# Reviewing a minibinder for a bacterial NIPSNAP family protein

The site on this bacterial NIPSNAP family protein posed a mixed chemical problem: its strands exposed hydrophobic side chains, with charged residues nearby. A binder had to cover the greasy surface without burying polar groups unpartnered.

Target sequence: MSAIDDDARRLVEIRAYRLKPGTRDDFHAAVTHDALPMVRAYGMDVVTHGPVPNDDNGYFLVRSFASLAELTAQEDEFYGSAPWREGPRESLVSRIETYVDTLLWLGPAAIADLRAGNPPPSVVA

Starting 89-residue minibinder: MEELSKEEKDKKFQKKHDARVSKIIKNSSPKKRKKIKKIYKKLKEKFPDEEFDFPFETIFMIILTIILRSGDDDDDIEIDFTKKYNPPK

Here is the predicted structure of the unmutated complex.
């Protein structure tokens, strides 16, 4: 797909984590205070992040990128970097059982809605 | 507190999820209802039943939030692919 034809849309990564029991509060603090400032300094757009309201061990991170190539390059560079690997990595990764990335294309209005709803709104009616 | 088997916990979780989703769909506009059902079907095709509590539930609820906060005429959501990833070493 030509970027010119859909230049307003961005590739959004939803990273869904399953955390080890009892670790989410510490994980959230470390993500917020230690990891995400580094992620942003590497040029990544952190749209929203937080605990999953209906799952005590669930957490999410939403980032946006111009393309799959940019996502791949930025994540490979960041997660392979010495500041990450020698800094907060062990603290964060030790609390993760697994995570799954889902990619979708969103327009700027949808991304702005996600960004404005940080933390995400409750879906419990 | 009574201890439930994994199967009983999974059924209880699914029932609670179904009730929540049904209420949201019932209260949504016809255009949003159509978008929600389309996304639910697509994600169900991608994830086996044993992955319902994770990652299906998490991914679906985030996308549902996008749909509920959008305008009825806003751009459609396009899922390119889903990817499973184990933590890096």
């Amino acid at each position: 797909m030509s970027a010119i034809d859909d230049d307003a849309r961005r590739l959004v990564e939803i990273r869904a984590y399953r955390l080890k029991p009892g670790t989410r509060d510490d994980f959230h603090a470390a993500v917020t205070h230690d990891a995400l400032p580094m992620v942003r300094a590497y040029g990544m757009d952190v749209v929203t992040h937080g605990p999953v309201p209906n799952d005590d061990n669930g957490y999410f991170l939403v980032r946006s990128f111009a393309s799959l190539a940019e996502l791949t390059a930025q994540e490979d560079e960041f997660y392979g970097s010495a500041p990450w690997r020698e800094g907060p990595r062990e603290s964060l990764v030790s609390r993760i059982e697994t995570y799954v990335d889902t990619l979708l294309w969103l327009g700027p209005a949808a991304i702005a809605d996600l960004r404005a709803g940080n933390p995400p709104p409750s879906v419990v009616a | 507190m009574e201890e439930l088997s994994k199967e009983e916990k999974d059924k209880k979780f699914q029932k609670k999820h179904d009730a929540r989703v049904s209420k949201i769909i019932k209260n949504s506009s016809p255009k949003k209802r159509k978008k929600i059902k389309k996304i639910y079907k697509k994600l169900k095709e991608k994830f086996p039943d044993e992955e319902f509590d994770f990652p299906f539930e998490t991914i679906f609820m985030i996308i549902l939030t996008i749909i509920l906060r959008s305008g009825d005429d806003d751009d459609d959501i396009e899922i390119d692919f889903t990817k499973k990833y184990n933590p890096p070493k």

Initially, the binder's third helix laid F54, I59, I62 and I66 across those strands, while its C-terminal stretch ran from target W105 toward target R89. All structures and binding effects here were computed rather than measured, and may be mistaken. Each step changed the working design, the best binder so far, and was judged against it.

## Step 1: D53E, R69Y

Together, D53E and R69Y left predicted affinity about unchanged. In the third helix, binder position 53 traded a salt bridge with target R18 for a like charge near target D55, and Y69 only grazed target D113. Neither original contact appeared essential, but the changes were not kept.

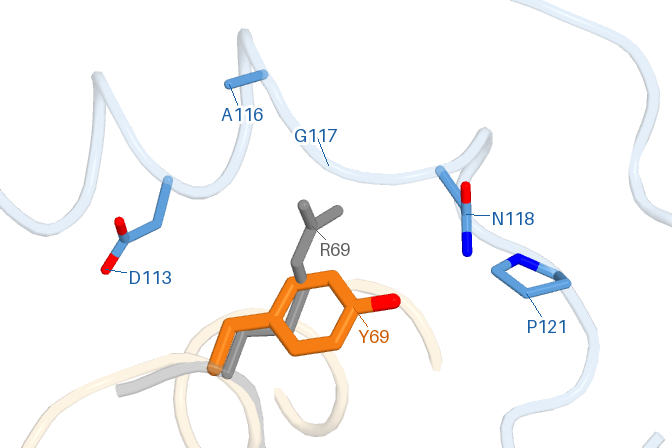
R69Y near target D113 and N118, with the old side chain gray, the new one orange and target residues blue. The close-ups each come from a single predicted structure, whose polar contacts are dashed; the description keeps to bonds found in a majority of the models.

## Step 2: F54W, T58Y, I59N, P87Y

On this prediction, F54W, T58Y, I59N and P87Y would make binding far weaker. Binder F54 and T58 had shared target A16, and I59 had covered target T102. No reliable pose remained, perhaps because larger rings crowded the surface while asparagine removed hydrophobic cover.

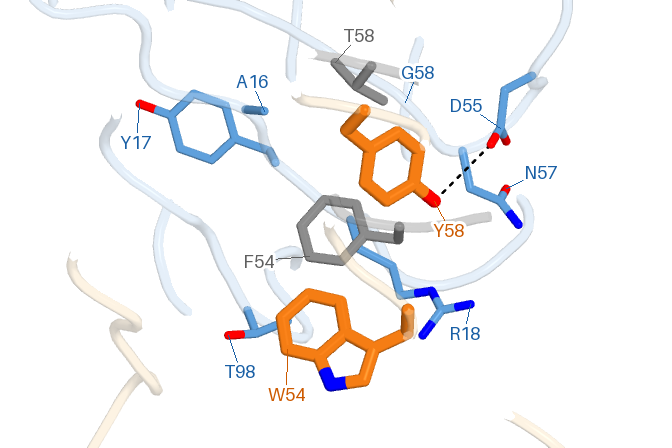
F54W and T58Y beside target A16, Y17, R18 and T98.

## Step 3: S70N, I77T, Y85P

After S70N, I77T and Y85P, predicted affinity was lower. The pose shifted, binder loop residue 77 moved from target L106 to L104, and position 70 lost its light touch on target D113. A more polar loop or a proline in the binder's strand could have been responsible.

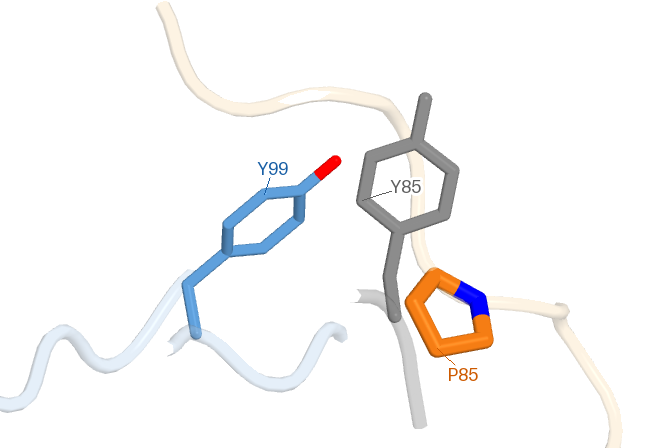
Y85P beside target Y99.

## Step 4: I59S, I63V, R69Y, F81M

Introducing I59S, I63V, R69Y and F81M sharply lowered modelled affinity. Binder I59 and I63 had rested on target T102 and L104, and the variant could not be placed confidently. Since R69Y had been tolerated in step 1, thinner hydrophobic packing seemed the likelier cause.

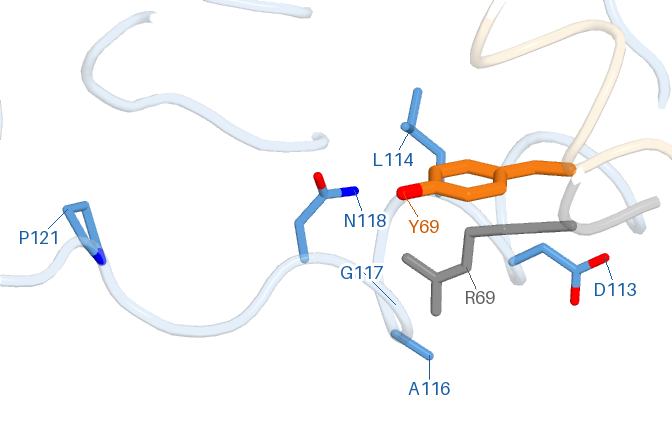
R69Y near target D113, L114 and N118.

## Step 5: P55N, R69Q, S70Y

The effect of P55N, R69Q and S70Y was a large drop in predicted affinity. Binder P55 had met target V100, and R69 had leaned on target D113, but no convincing complex survived. A polar amide facing valine was one possible liability.

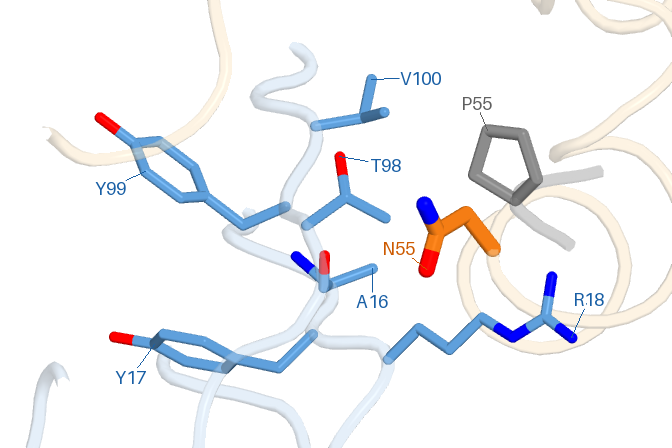
P55N near target A16, T98 and V100.

## Step 6: T65L, I77H, Y85V, N86L

By this prediction, T65L, I77H, Y85V and N86L would weaken binding. Binder L65 gained packing against target P120 and P121, as did L86 against target Y99 and V100. However, H77 scarcely reached target L106 and binder F54 left target V100, losses that may have outweighed the gains.

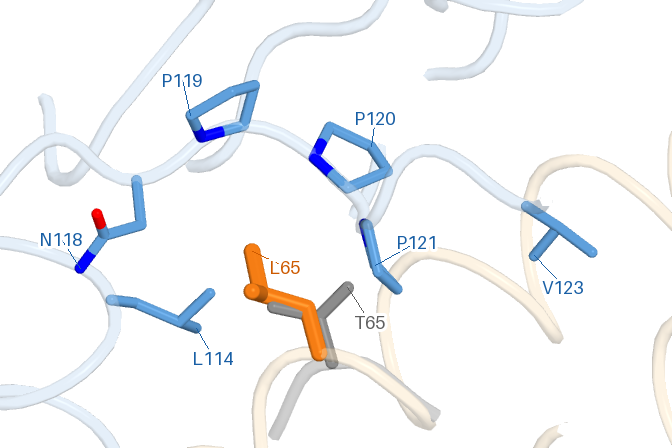
T65L beside target P119, P120 and P121.

## Step 7: K83R, Y85R

After K83R and Y85R, computed affinity was about the same. In the binder's strand, R83 settled against target V100 while R85 found no lasting partner. Binder R69 gained a salt bridge to target D113, but F54 lost target V100. The starting sequence remained the working design.

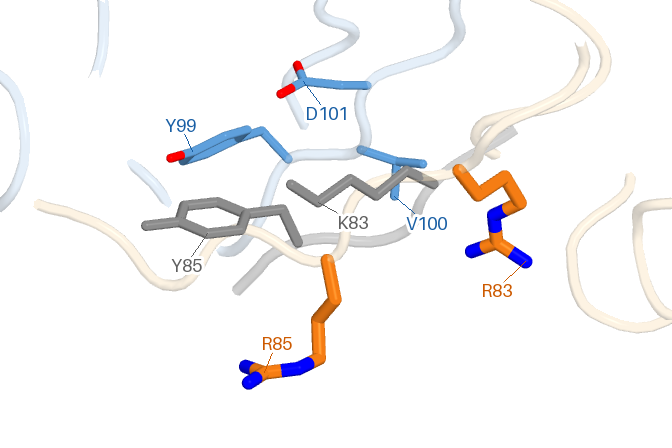
Y85R and K83R alongside target Y99, V100 and D101.

## Step 8: A19Q, K84R, N86R, K89R

Introducing A19Q, K84R, N86R and K89R raised predicted affinity, and all four were carried forward. Binder strand residue 84 moved from target V100 to L103 and paired its backbone with target D101. The binder's terminal residue, previously held by a backbone hydrogen bond, added salt bridges to target E75 and D76 and lay against Y79, despite the nearby positive charge of target R15.

Arginine's broad, flat cation plausibly suited this acidic and aromatic patch. Binder Q19 made no lasting contact and R86 only glancing ones, although no change was tested alone.

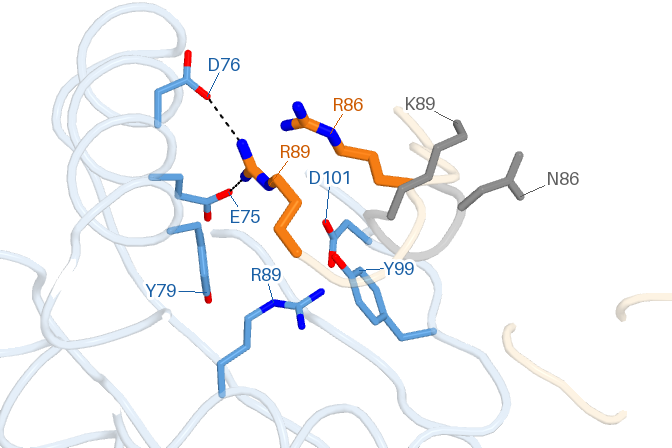
K89R and N86R near target E75, D76, Y79 and Y99, with the old binder overlaid on the new pose.

## Step 9: I63L, E78S

Together, I63L and E78S raised expected affinity, and both joined the working design. Binder L63 covered target L104 as isoleucine had. In the loop, S78 kept its packing and backbone pairing with target W105 but gave up a salt bridge to target R9. These contacts did not explain the gain.

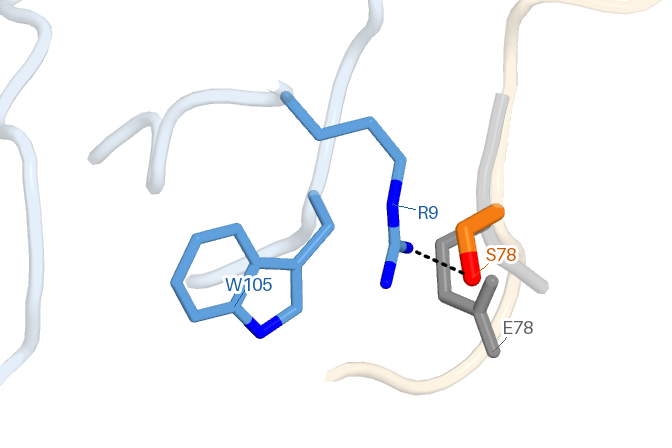
E78S beside target R9 and W105.

## Step 10: L68A, D75N

On this prediction, L68A and D75N would make binding much weaker. Neither binder position held the target steadily before or after, so contacts offered no explanation. An effect on the binder's own helix or loop was possible.

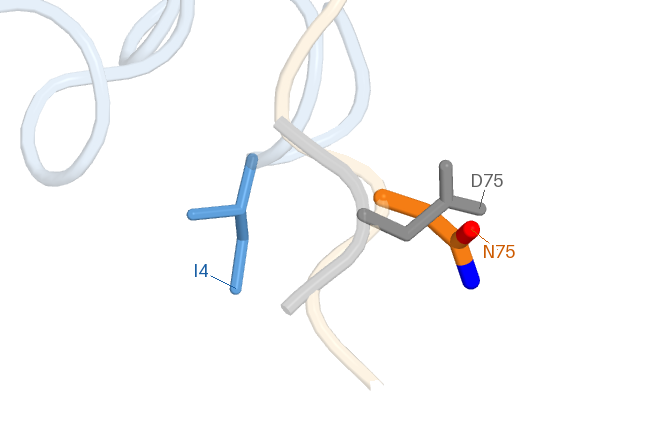
D75N with target I4.

## Step 11: F54T, I62F, P88Y, R89N

After F54T, I62F, P88Y and R89N, modelled affinity was far lower. Binder T54 abandoned the patch around target A16 and Y17 for D55, and the pose shifted. F62 reached additional hydrophobic residues, but Y88 loosened from target V93, I96 and Y99, and N89 lacked the terminal salt bridges. Several anchors had apparently weakened at once.

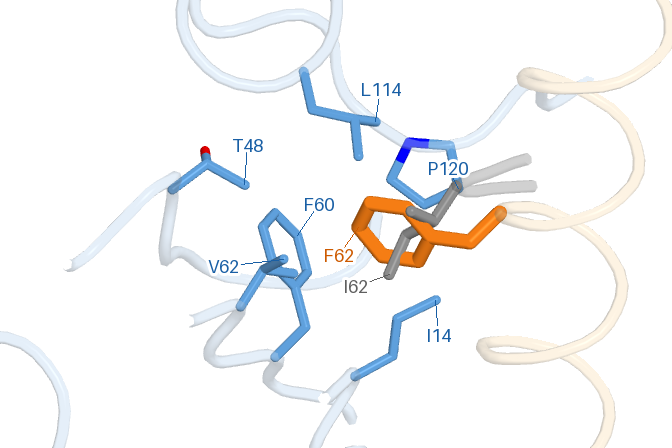
I62F among target I14, F60, V62 and L114.

## Step 12: D75E, P87F

Introducing D75E and P87F roughly preserved predicted affinity, and neither was adopted. Binder E75 stayed unengaged, while F87 lost a backbone hydrogen bond to target Y99. Binder D76 lost bonds to target G107 and A110, perhaps offset by new packing of binder T65 and R86 against target P120 and Y99.

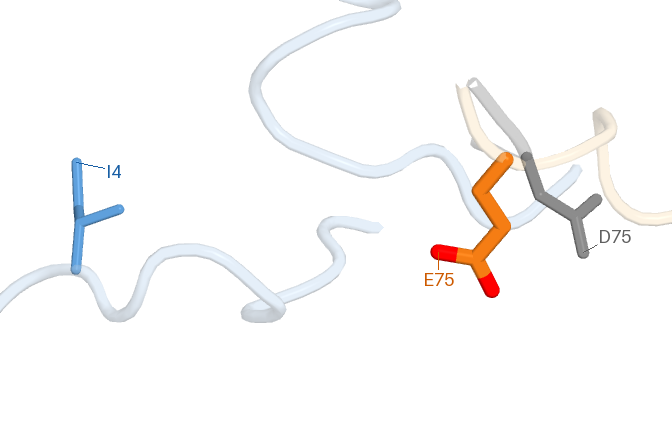
D75E with target I4.

## Step 13: R84Y, R89G

The effect of R84Y and R89G was to lower predicted affinity. Binder Y84 lost the backbone pairing with target D101, and G89 had no side chain to offer target E75 and D76. This supported a role for the arginines without separating their contributions.

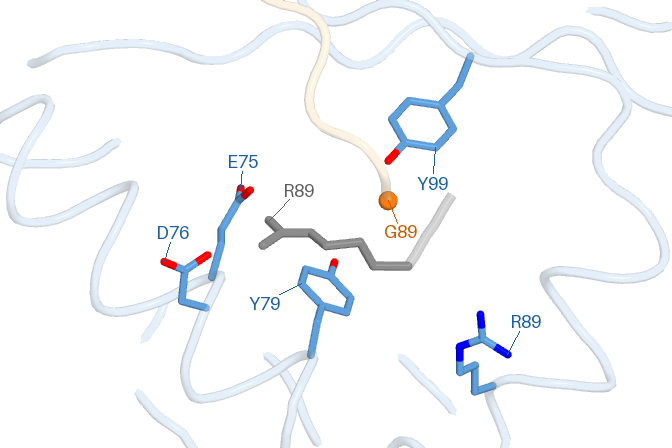
R89G near target E75, D76 and Y79.

## Step 14: K23R, F54L, K83Y

As modelled, K23R, F54L and K83Y would weaken binding greatly. Binder L54 kept target R18 but slid toward D55, N57 and G58, while the helix lost contacts with target I14, L114 and A110. Binder Y83 met target V100, and R23 brushed target A125. The displacement echoed step 11, suggesting that phenylalanine helped seat the helix.

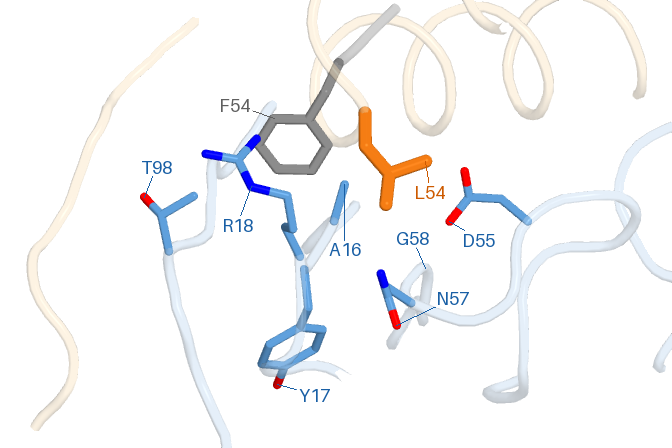
F54L among target A16, R18, D55 and N57.

## Step 15: M61F, R69K, D75E, P88R

After M61F, R69K, D75E and P88R, expected affinity was lower. Binder F61 gained target P53 and F60, and E75 remained free. K69 lost a hydrogen bond to the target's D113 backbone, and R88 gave up proline's packing against target V93, I96 and Y99, a patch probably ill suited to charge.

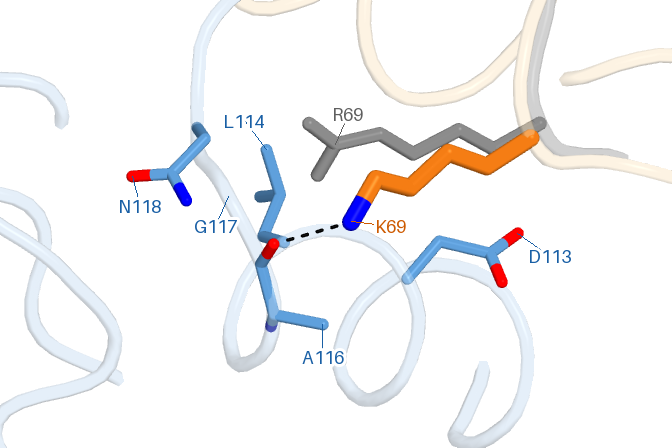
R69K beside target D113 and A116.

## Step 16: R33K, S78D, K83I, R89K

Introducing R33K, S78D, K83I and R89K greatly lowered computed affinity. Binder D78 restored the salt bridge to target R9, I83 met target T102, and K33 stayed off the interface. Binder K89, however, lost target E75, D76 and Y79, suggesting that positive charge alone could not replace arginine.

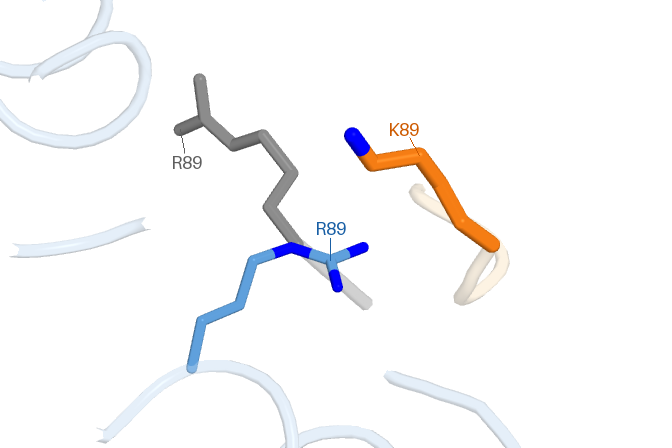
Binder R89K near the target's own R89, with the old binder overlaid on the new pose.

## Step 17: I59F, D76M

Together, I59F and D76M cut predicted affinity severely. Binder I59 had fitted against target I14 and T102, while D76 had hydrogen-bonded to the target backbone at G107, A109 and A110. No dependable pose emerged, possibly reflecting crowding under the helix, loss of the loop's polar attachment, or both.

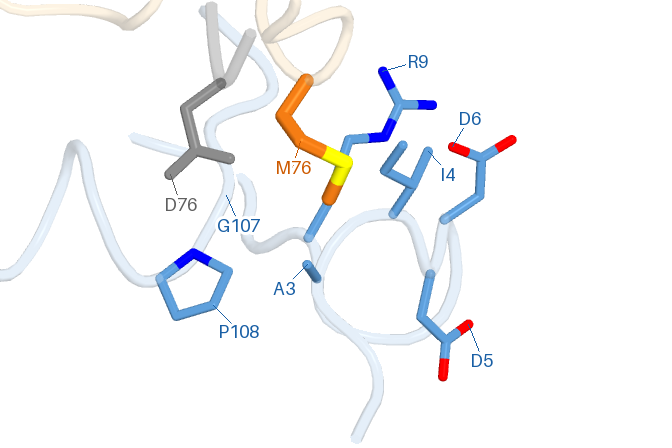
D76M near target R9, G107 and P108.

## Step 18: P55A, K83V, P87K

On this prediction, P55A, K83V and P87K would make binding stronger, and they were kept. Binder A55 still met target V100, K87 retained the backbone bond to target Y99, and V83 only skimmed the surface. Elsewhere, binder R20 and E51 gained hydrogen bonds to target V123 and R18, and F47 reached target V100, although binder D76 loosened. The benefit may therefore have been indirect.

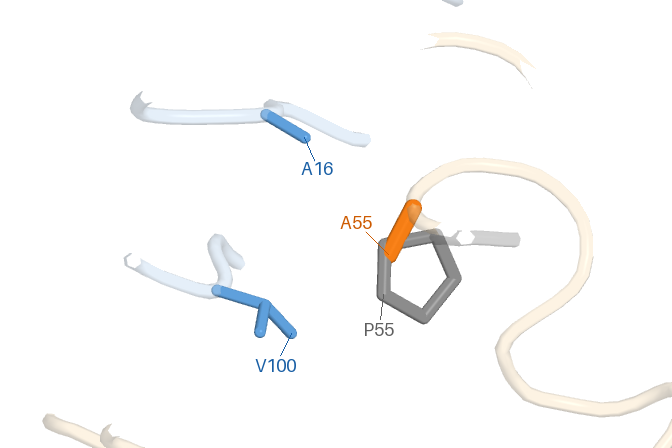
P55A beside target A16 and V100.

## The resulting design

Step 18 gave the best design, predicted to bind far better than the start. It carried A19Q, P55A, I63L, E78S, K83V, K84R, N86R, P87K and K89R.

Final sequence: MEELSKEEKDKKFQKKHDQRVSKIIKNSSPKKRKKIKKIYKKLKEKFPDEEFDFAFETIFMILLTIILRSGDDDDDISIDFTVRYRKPR

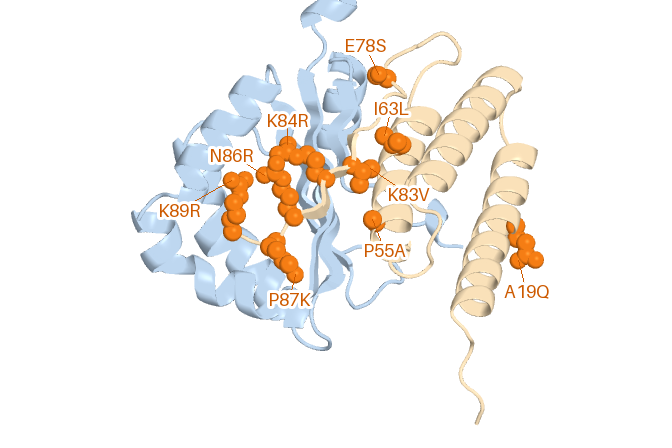
The final complex, with the target pale blue, the binder pale orange and side chains that differ from the start as orange spheres.

## What the target wanted

Because changes always came in groups, these preferences remained inferences. The predictions favored a closely fitted hydrophobic helix: binder F54 over target A16 through R18, a compact nonpolar residue at 55, and aliphatic side chains at 59, 62, 63 and 66 against target I14, F60, L104 and L106.

Beyond the helix, they favored binder I77 against target L106, with backbone pairing from binder 78, 82 and 84 to target W105, L103 and D101. At the tail, they favored proline at 88 and arginine at 89, the latter engaging target E75, D76 and Y79. Salt bridges from binder 53 and 78 appeared dispensable.

The predictions argued against resizing binder F54 or I59, making 59 or 77 polar, or replacing the terminal arginine, even with lysine. They also warned against assuming that residues without target contacts were free to change.